The target is a cupin from Pandoraea: MTASSTPSLITFAPAQAGEAIFDHPAEARRVSGNPQRVTRPFYTDALGEFDCGEWTCEPGAWCIAFGPHRQEYFSIIEGRIRISDLEGNASEFGPGDACVIPAGFEGVFEVVEPVRKHFVMFERKAT

The starting binder is a nanobody, numbered sequentially along its chain: QVQLVESGGGLVQAGGSLRLSCAASGRNSSPLRMGWFRQAPGKEREFVAAIREIGSSTYYADSVKGRFTISRDNAKNTVYLQMNSLKPEDTAVYYCAAWGFWDDIFSPDDVDYWGQGTQVTVSS

The predicted pose of the binder on its target:
């Protein structure tokens, strides 16, 4: 027996963060440096399709390629990044800026100044 | 740098079972999103299964759903693939794969680290 209830809000308070995930860009995709990335997840839905959290990264650059099922929203809290597409068009984002990386996007993600961002990643479960 | 070592492959009759293991070692090797791809002769590597670095979310190719189960032991930094009801079309080299949180799990081009592969052969 369970009582029906409305779920609680999940805030980005440090006590609500999940275990930090440390990584680096794969060597084959690196453009410059070998920056450490840290992901602090705050919420993942039951199907593992919707992830929210905080991310930090040291300066460096690597290639990204989003598949047809993945999209990301982010906003920059601190630092500065530059994202360029395969045609060389680039956009920079600093504190207060936001962006969507849509499904199918390919390009280069560059951290220009040590960055902290809040992100939402949606990845539809495979069919 | 992360190193992945597979074990548990071999020859098995159709309808049989095998359990593959993949141990991860190296700096910042856990937690990682980990899983398995396979490659049959003359075919491209194809996704088999993956398990999230957080929580218990798992993903399976349609061809293996209900027959294969992926699991992990975080204390040993090891993932397992329990393969039941094996069919001859499951014959392939099985590769352990590891991704960062941000990588696409369905594309072999997005895999950060590969194991050396272990042969699974299912005889009819």
């Amino acid at each position: 027996m369970t009582a029906s209830s409305t779920p609680s809000l999940i805030t980005f308070a440090p006590a609500q963060a999940g275990e930090a995930i440390f990584d680096h860009p794969a060597e084959a995709r690196r453009v410059s440096g070998n920056p450490q990335r840290v992901t602090r997840p705050f919420y993942t839905d039951a199907l593992g399709e919707f992830d929210c959290g905080e991310w930090t990264c040291e300066p460096g650059a690597w290639c990204i390629a989003f598949g047809p099922h993945r999209q990301e929203y982010f906003s920059i809290i601190e630092g500065r990044i530059r994202i360029s597409d395969l045609e060389g068009n680039a956009s920079e984002f600093g504190p207060g800026d936001a962006c969507v990386i849509p499904a199918g996007f390919e390009g280069v993600f560059e951290v220009v100044e040590p960055v902290r961002k809040h992100f939402v990643m949606f990845e539809r479960k495979a069919t | 740098q992360v190193q992945l070592v597979e074990s548990g492959g071999g020859l098995v009759q159709a309808g049989g079972s095998l359990r593959l293991s993949c141990a991860a070692s190296g700096r910042n090797s856990s937690p990682l999103r980990m899983g398995w791809f396979r490659q049959a002769p003359g075919k491209e590597r194809e996704f088999v299964a993956a398990i999230r670095e957080i929580g218990s979310s798992t993903y399976y190719a349609d061809s293996v759903k209900g027959r294969f189960t992926i699991s992990r032991d975080n204390a040993k930094n090891t993932v397992y693939l329990q393969m039941n009801s094996l069919k001859p079309e499951d014959t392939a080299v099985y590769y352990c794969a590891a991704w960062g949180f941000w990588d696409d799990i369905f594309s072999p081009d997005d895999v950060d680290y590969w194991g050396q592969g272990t042969q699974v052969t299912v005889s009819s």

All structures and changes in binding described here come from prediction, not from measurement.

What happens when the starting binder, our first reference, takes Y59→Q, W102→I and D112→R together? Computed binding goes down sharply, and the variant cannot be placed reliably on the target. In the reference, CDR3's W102 hydrogen-bonds to target T39 and lies against W55, E72, F119 and M121. Isoleucine lacks both the broad ring and its hydrogen-bond donor, making it a likely culprit, though the three swaps cannot be separated.

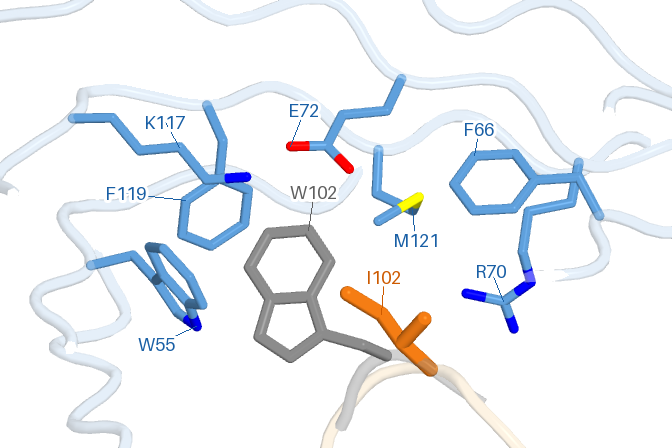
W102→I near target W55, E72, F119 and M121, with the old side chain gray, the new one orange and target residues blue. In every panel, a dashed line is a polar contact in that particular model; the discussion ignores those that don't recur across predictions.

How does D103→L, in CDR3, fare alone? It sends computed binding far down. D103 hydrogen-bonds through its backbone to target R70, whereas the leucine variant finds no dependable placement. A bulky, greasy side chain may sit badly among the target's nearby arginines.

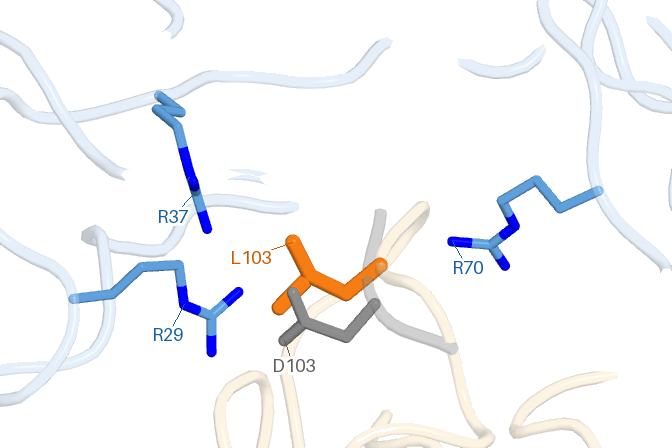
D103→L with target R29, R37 and R70.

What about I54→L in CDR2? Computed binding stays about level, and the reference stands. Isoleucine rests against target I21, while leucine makes no lasting contact, so that touch seems to contribute little.

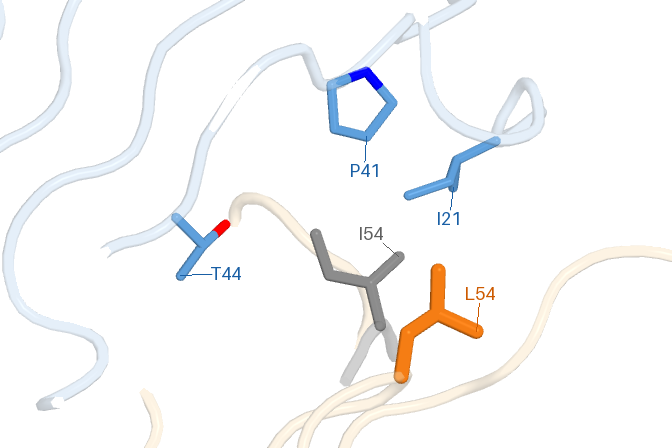
I54→L with target I21, P41 and T44.

What does D112→L do in CDR3? Computed binding goes up by a wide margin, and this variant becomes the reference. The aspartate only grazed target H24 and A26, but leucine settles against D23 and H24. It probably helps by covering that surface and removing a negative charge near the acidic D23. Elsewhere, binder F101 gains a backbone hydrogen bond to target D23, binder P31 meets target E19, and binder I54 meets target T44.

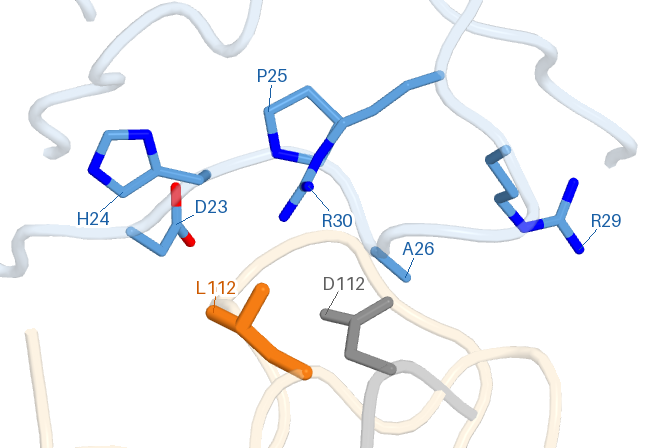
D112→L with target D23, H24 and A26.

Suppose R52→F, D110→E and L112→F are made together? Computed binding goes down steeply, with no trustworthy placement. Binder R52 had a salt bridge to target D51, which phenylalanine cannot form. Binder D110 had one to target R29, which a longer glutamate might not keep, and the ring at 112 may not fit where leucine did. Any of these could be responsible.

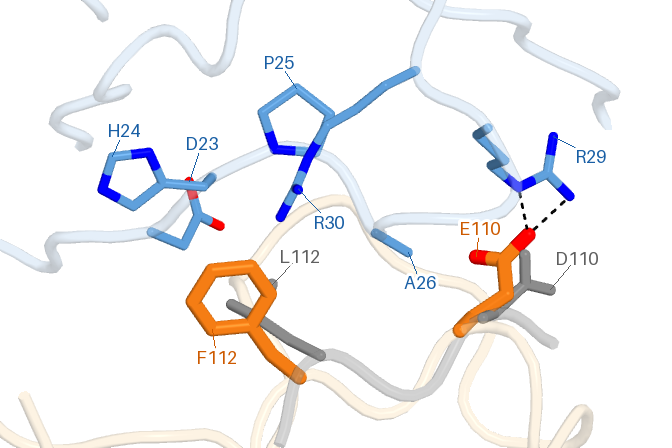
L112→F and D110→E with target D23, H24 and R29.

And R52→S by itself, in CDR2? Again computed binding goes far down. Arginine both pairs with target D51 and hydrogen-bonds to the backbone of G48, while the short, neutral serine holds on to neither. Binder I54 also loses target I21, P41 and T44, suggesting that R52 anchors its whole loop.

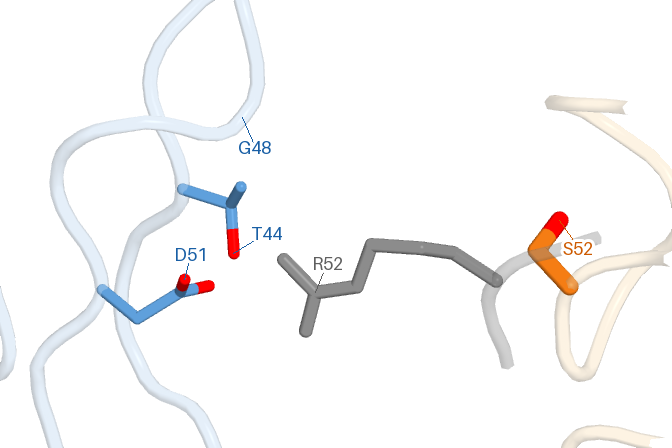
R52→S with target T44, G48 and D51.

How do S29→N, S57→I and F106→K, one in each CDR, work together? Computed binding goes up, and all three pass into the new reference. Position 57 trades serine's hydrogen bond to the backbone of target L47 for isoleucine's nonpolar contact with L47 and G48. Binder positions 29 and 106 make no stable contact before or after. That makes I57 the most plausible contributor, although no variant isolates it.

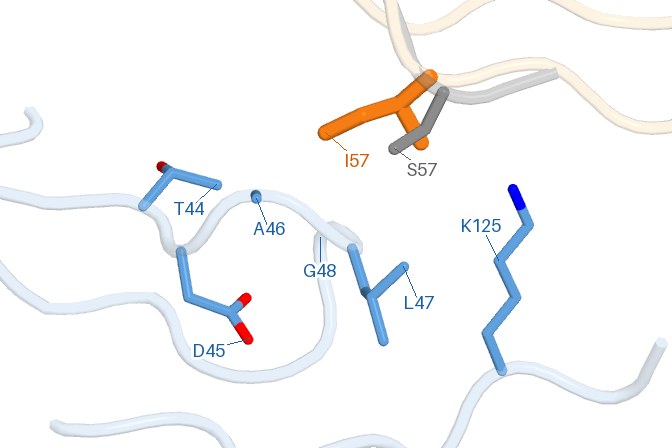
S57→I with target A46, L47 and G48.

What follows from D103→G? Computed binding hardly moves, so D103 stays. Glycine keeps the backbone hydrogen bond to target R70, which needs no side chain. The earlier drop with leucine therefore probably reflects its greasy bulk more than the loss of aspartate's charge.

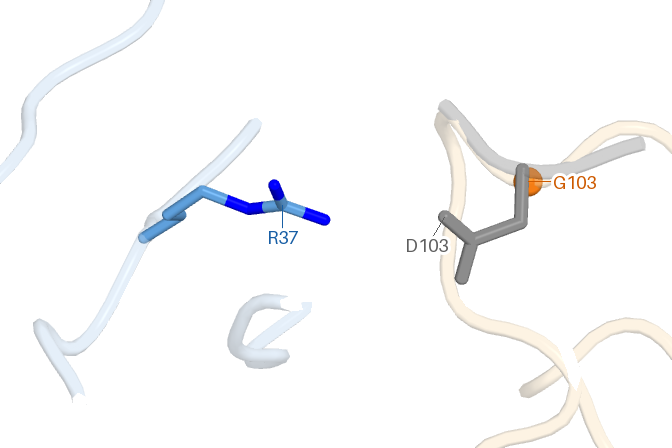
D103→G with target R37.

What is the effect of L112→S? Computed binding goes down. Serine gives up leucine's contact with target D23 and H24 and merely brushes A26. It is apparently too small to cover this patch.

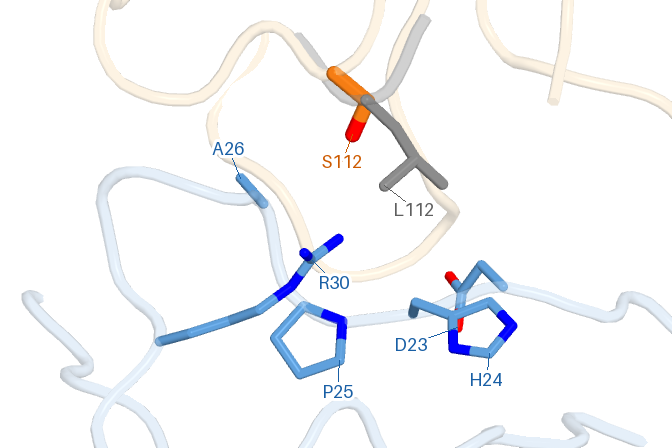
L112→S with target D23, H24 and A26.

What if the swap is L112→K? Here too, computed binding goes down. Lysine hydrogen-bonds to the backbone of target H24 but loses leucine's snug fit, and binder N28 and P31 lose their contacts as well. With aspartate, serine and lysine all trailing leucine, the site seems to prefer nonpolar contact to polar or charged groups.

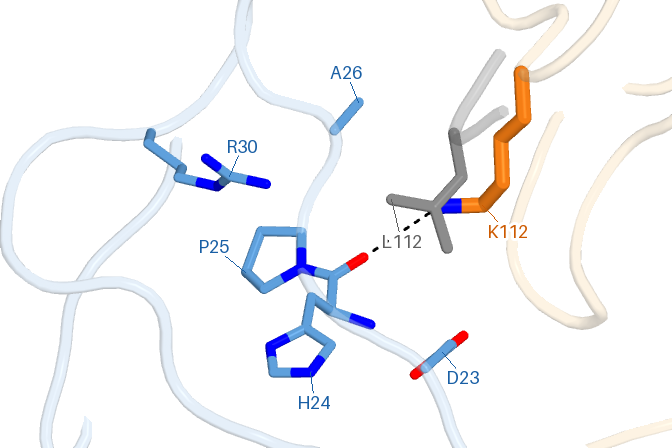
L112→K with target D23, H24 and A26.

How does CDR1 respond to S30→Y? The swap brings computed binding down. Tyrosine still touches target I21 but lacks serine's hydrogen bond to the backbone of F22. Binder N28 also lets go of target F22 and Q36, and binder P31 of E19, so the large ring may be displacing the loop.

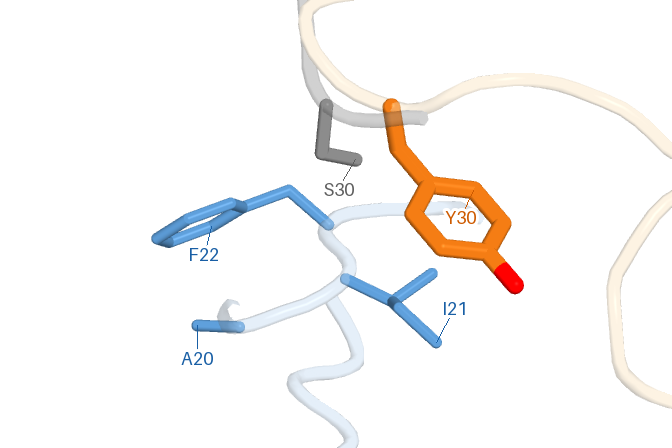
S30→Y with target A20, I21 and F22.

What comes of Y113→I, at the end of CDR3? Computed binding goes down. Tyrosine only skims target H24 and isoleucine makes no firm contact, a small difference that hardly explains the result. Binder N28 and P31 lose their contacts too, so the effect may be indirect.

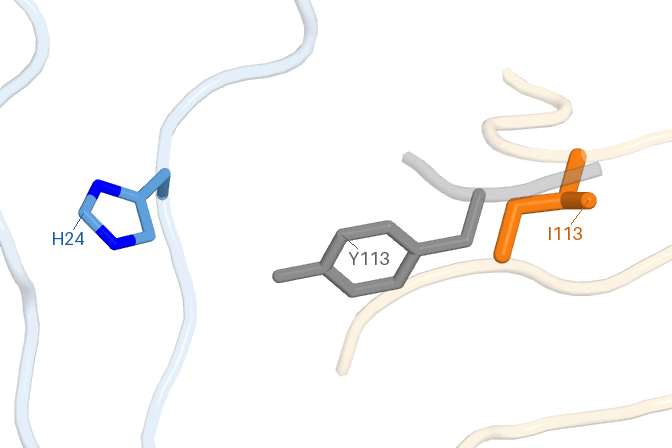
Y113→I with target H24.

Where does E53→L, in CDR2, lead? To a large drop in computed binding. Glutamate lies against target I21 and close to the like-charged D51, so removing its charge might look attractive. Yet leucine makes no persistent contact, and binder N28 and S30 lose contacts as well. A new salt bridge from binder D103 to target R37 does not make up the difference.

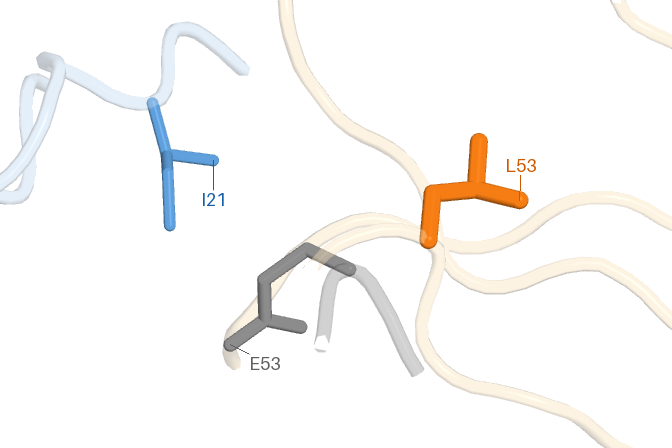
E53→L with target I21.

How does E53→W compare with the reference? Computed binding goes down, though less than with leucine. Tryptophan keeps the contact with target I21, which may explain the smaller loss, while binder N28 slips off target F22. Since both neutral replacements trail glutamate, it may have a role in shaping the loop that its target contacts do not reveal.

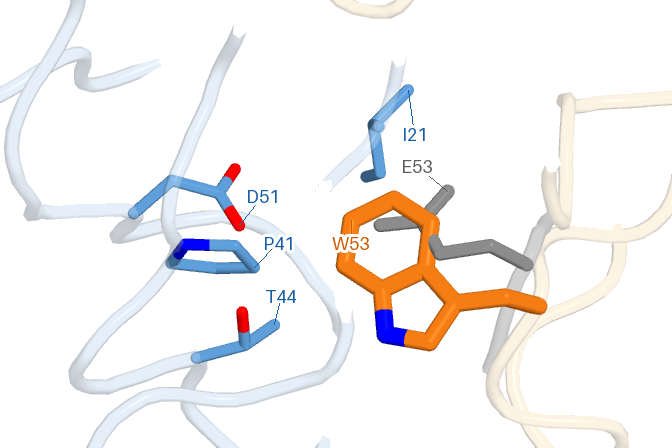
E53→W with target I21, T44 and D51.

What do P31→L, L32→F and F101→L do in combination? They take computed binding a long way down. CDR3's F101 spans target I21, T39, D51 and F119 and makes a backbone hydrogen bond to D23, whereas leucine retains only T39. In CDR1, position 31 loses target E19, and position 32 loses its faint touch on I21, F22 and D23. The missing ring at 101 is a reasonable suspect, but the blame may be shared.

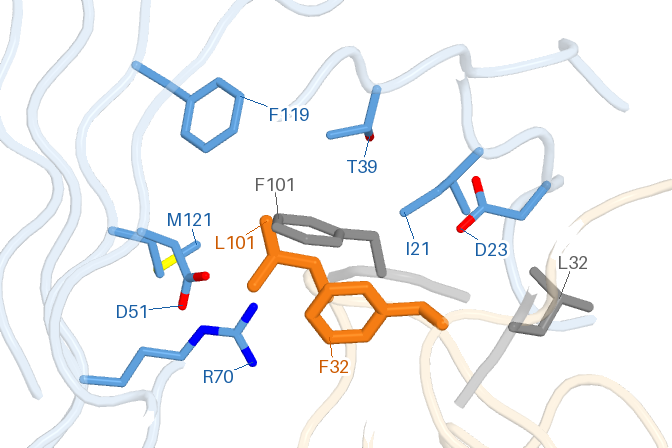
F101→L and L32→F with target I21, D23, T39 and F119.

Now take S30→P, F101→R and Y113→G: what changes? Computed binding goes down heavily. Arginine at 101 keeps target T39 and forms a salt bridge with D51, but leaves the hydrophobic I21 and F119. Proline at 30 loses target I21 and the hydrogen bond to F22, and glycine at 113 no longer reaches H24. Whichever loss matters most, the added salt bridge does not offset them.

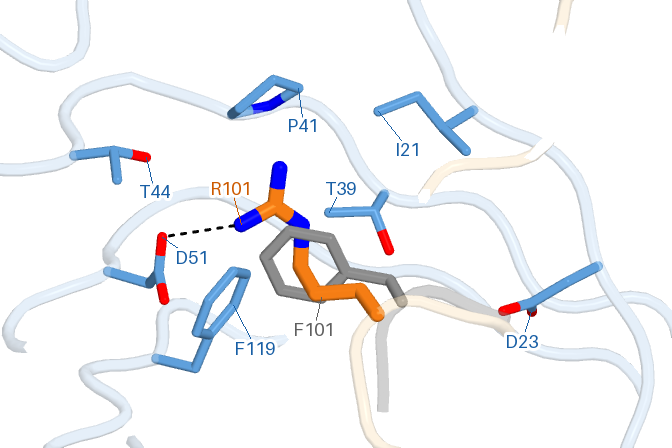
F101→R with target I21, T39, D51 and F119.

What is the result of N28→S, T58→A and Y59→W? Computed binding goes far down. Asparagine at 28 lies against target F22 and hydrogen-bonds to Q36, and the shorter serine does neither. In CDR2, A58 gains a backbone hydrogen bond to target K125, and W59 leans on that lysine as tyrosine did. The loss at 28 is the most visible of the three, though its share is unknown.

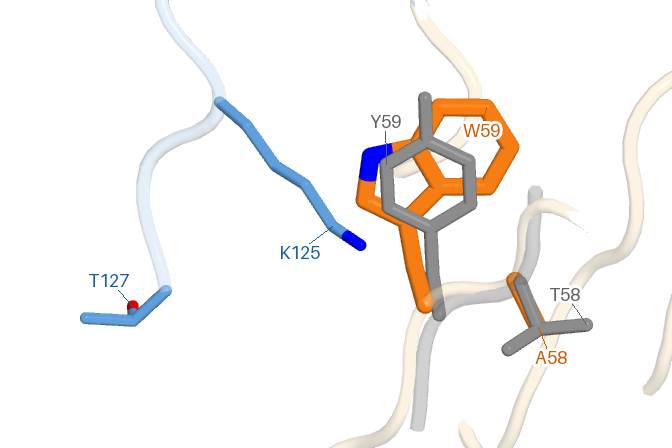
Y59→W and T58→A with target K125 and T127.

How do P31→I, I57→S and L112→S fare together? Computed binding goes down markedly. Position 31 loses target E19, position 57 returns from nonpolar contact with L47 and G48 to a hydrogen bond with L47's backbone, and position 112 leaves D23 and H24. L112→S alone cost less, so one or both of the other swaps probably add to the damage.

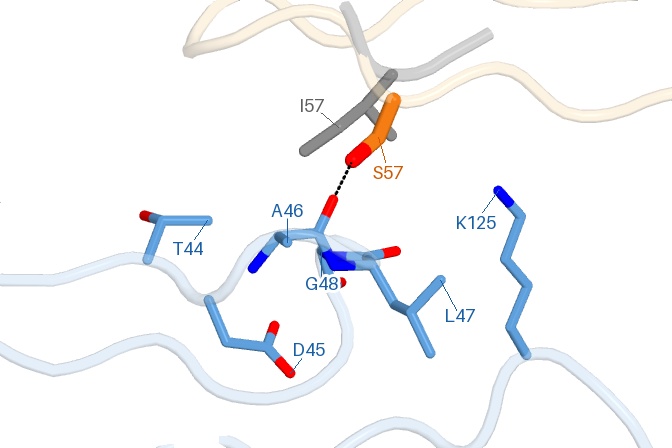
I57→S with target A46, L47 and G48.

The best design overall carries S29→N, S57→I, F106→K and D112→L. Its computed binding is far above the start's, and its interface is predicted with confidence.

Its sequence is: QVQLVESGGGLVQAGGSLRLSCAASGRNNSPLRMGWFRQAPGKEREFVAAIREIGSITYYADSVKGRFTISRDNAKNTVYLQMNSLKPEDTAVYYCAAWGFWDDIKSPDDVLYWGQGTQVTVSS

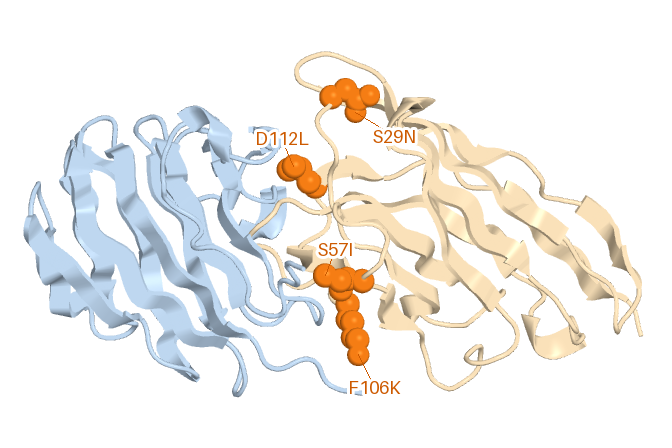
The final complex, with the target pale blue, the binder pale orange and the side chains that differ from the start as orange spheres.

For this target, the predictions favor a leucine-like side chain at binder position 112, against target D23 and H24, and arginine at 52, reaching target D51 and G48. Both rest on single swaps. Binder F101 and W102 appear to form an aromatic core over target T39, F119 and their neighbors, and I57 seems to suit target L47 and G48, though these were changed only alongside other residues.

Around that core, the predictions favor keeping the binder's small hydrogen-bonding S30 beside target F22, along with E53 and Y113. More tentatively, they favor binder N28 for target Q36, P31 for target E19 and D110 for target R29. Position 103 seems to need mainly its backbone, for target R70, and accepts aspartate or glycine. The things to avoid are greasy bulk at 103, a large ring at 30, polar or charged residues at 112, hydrophobic replacements at 53, and losing the long, positive side chain at 52.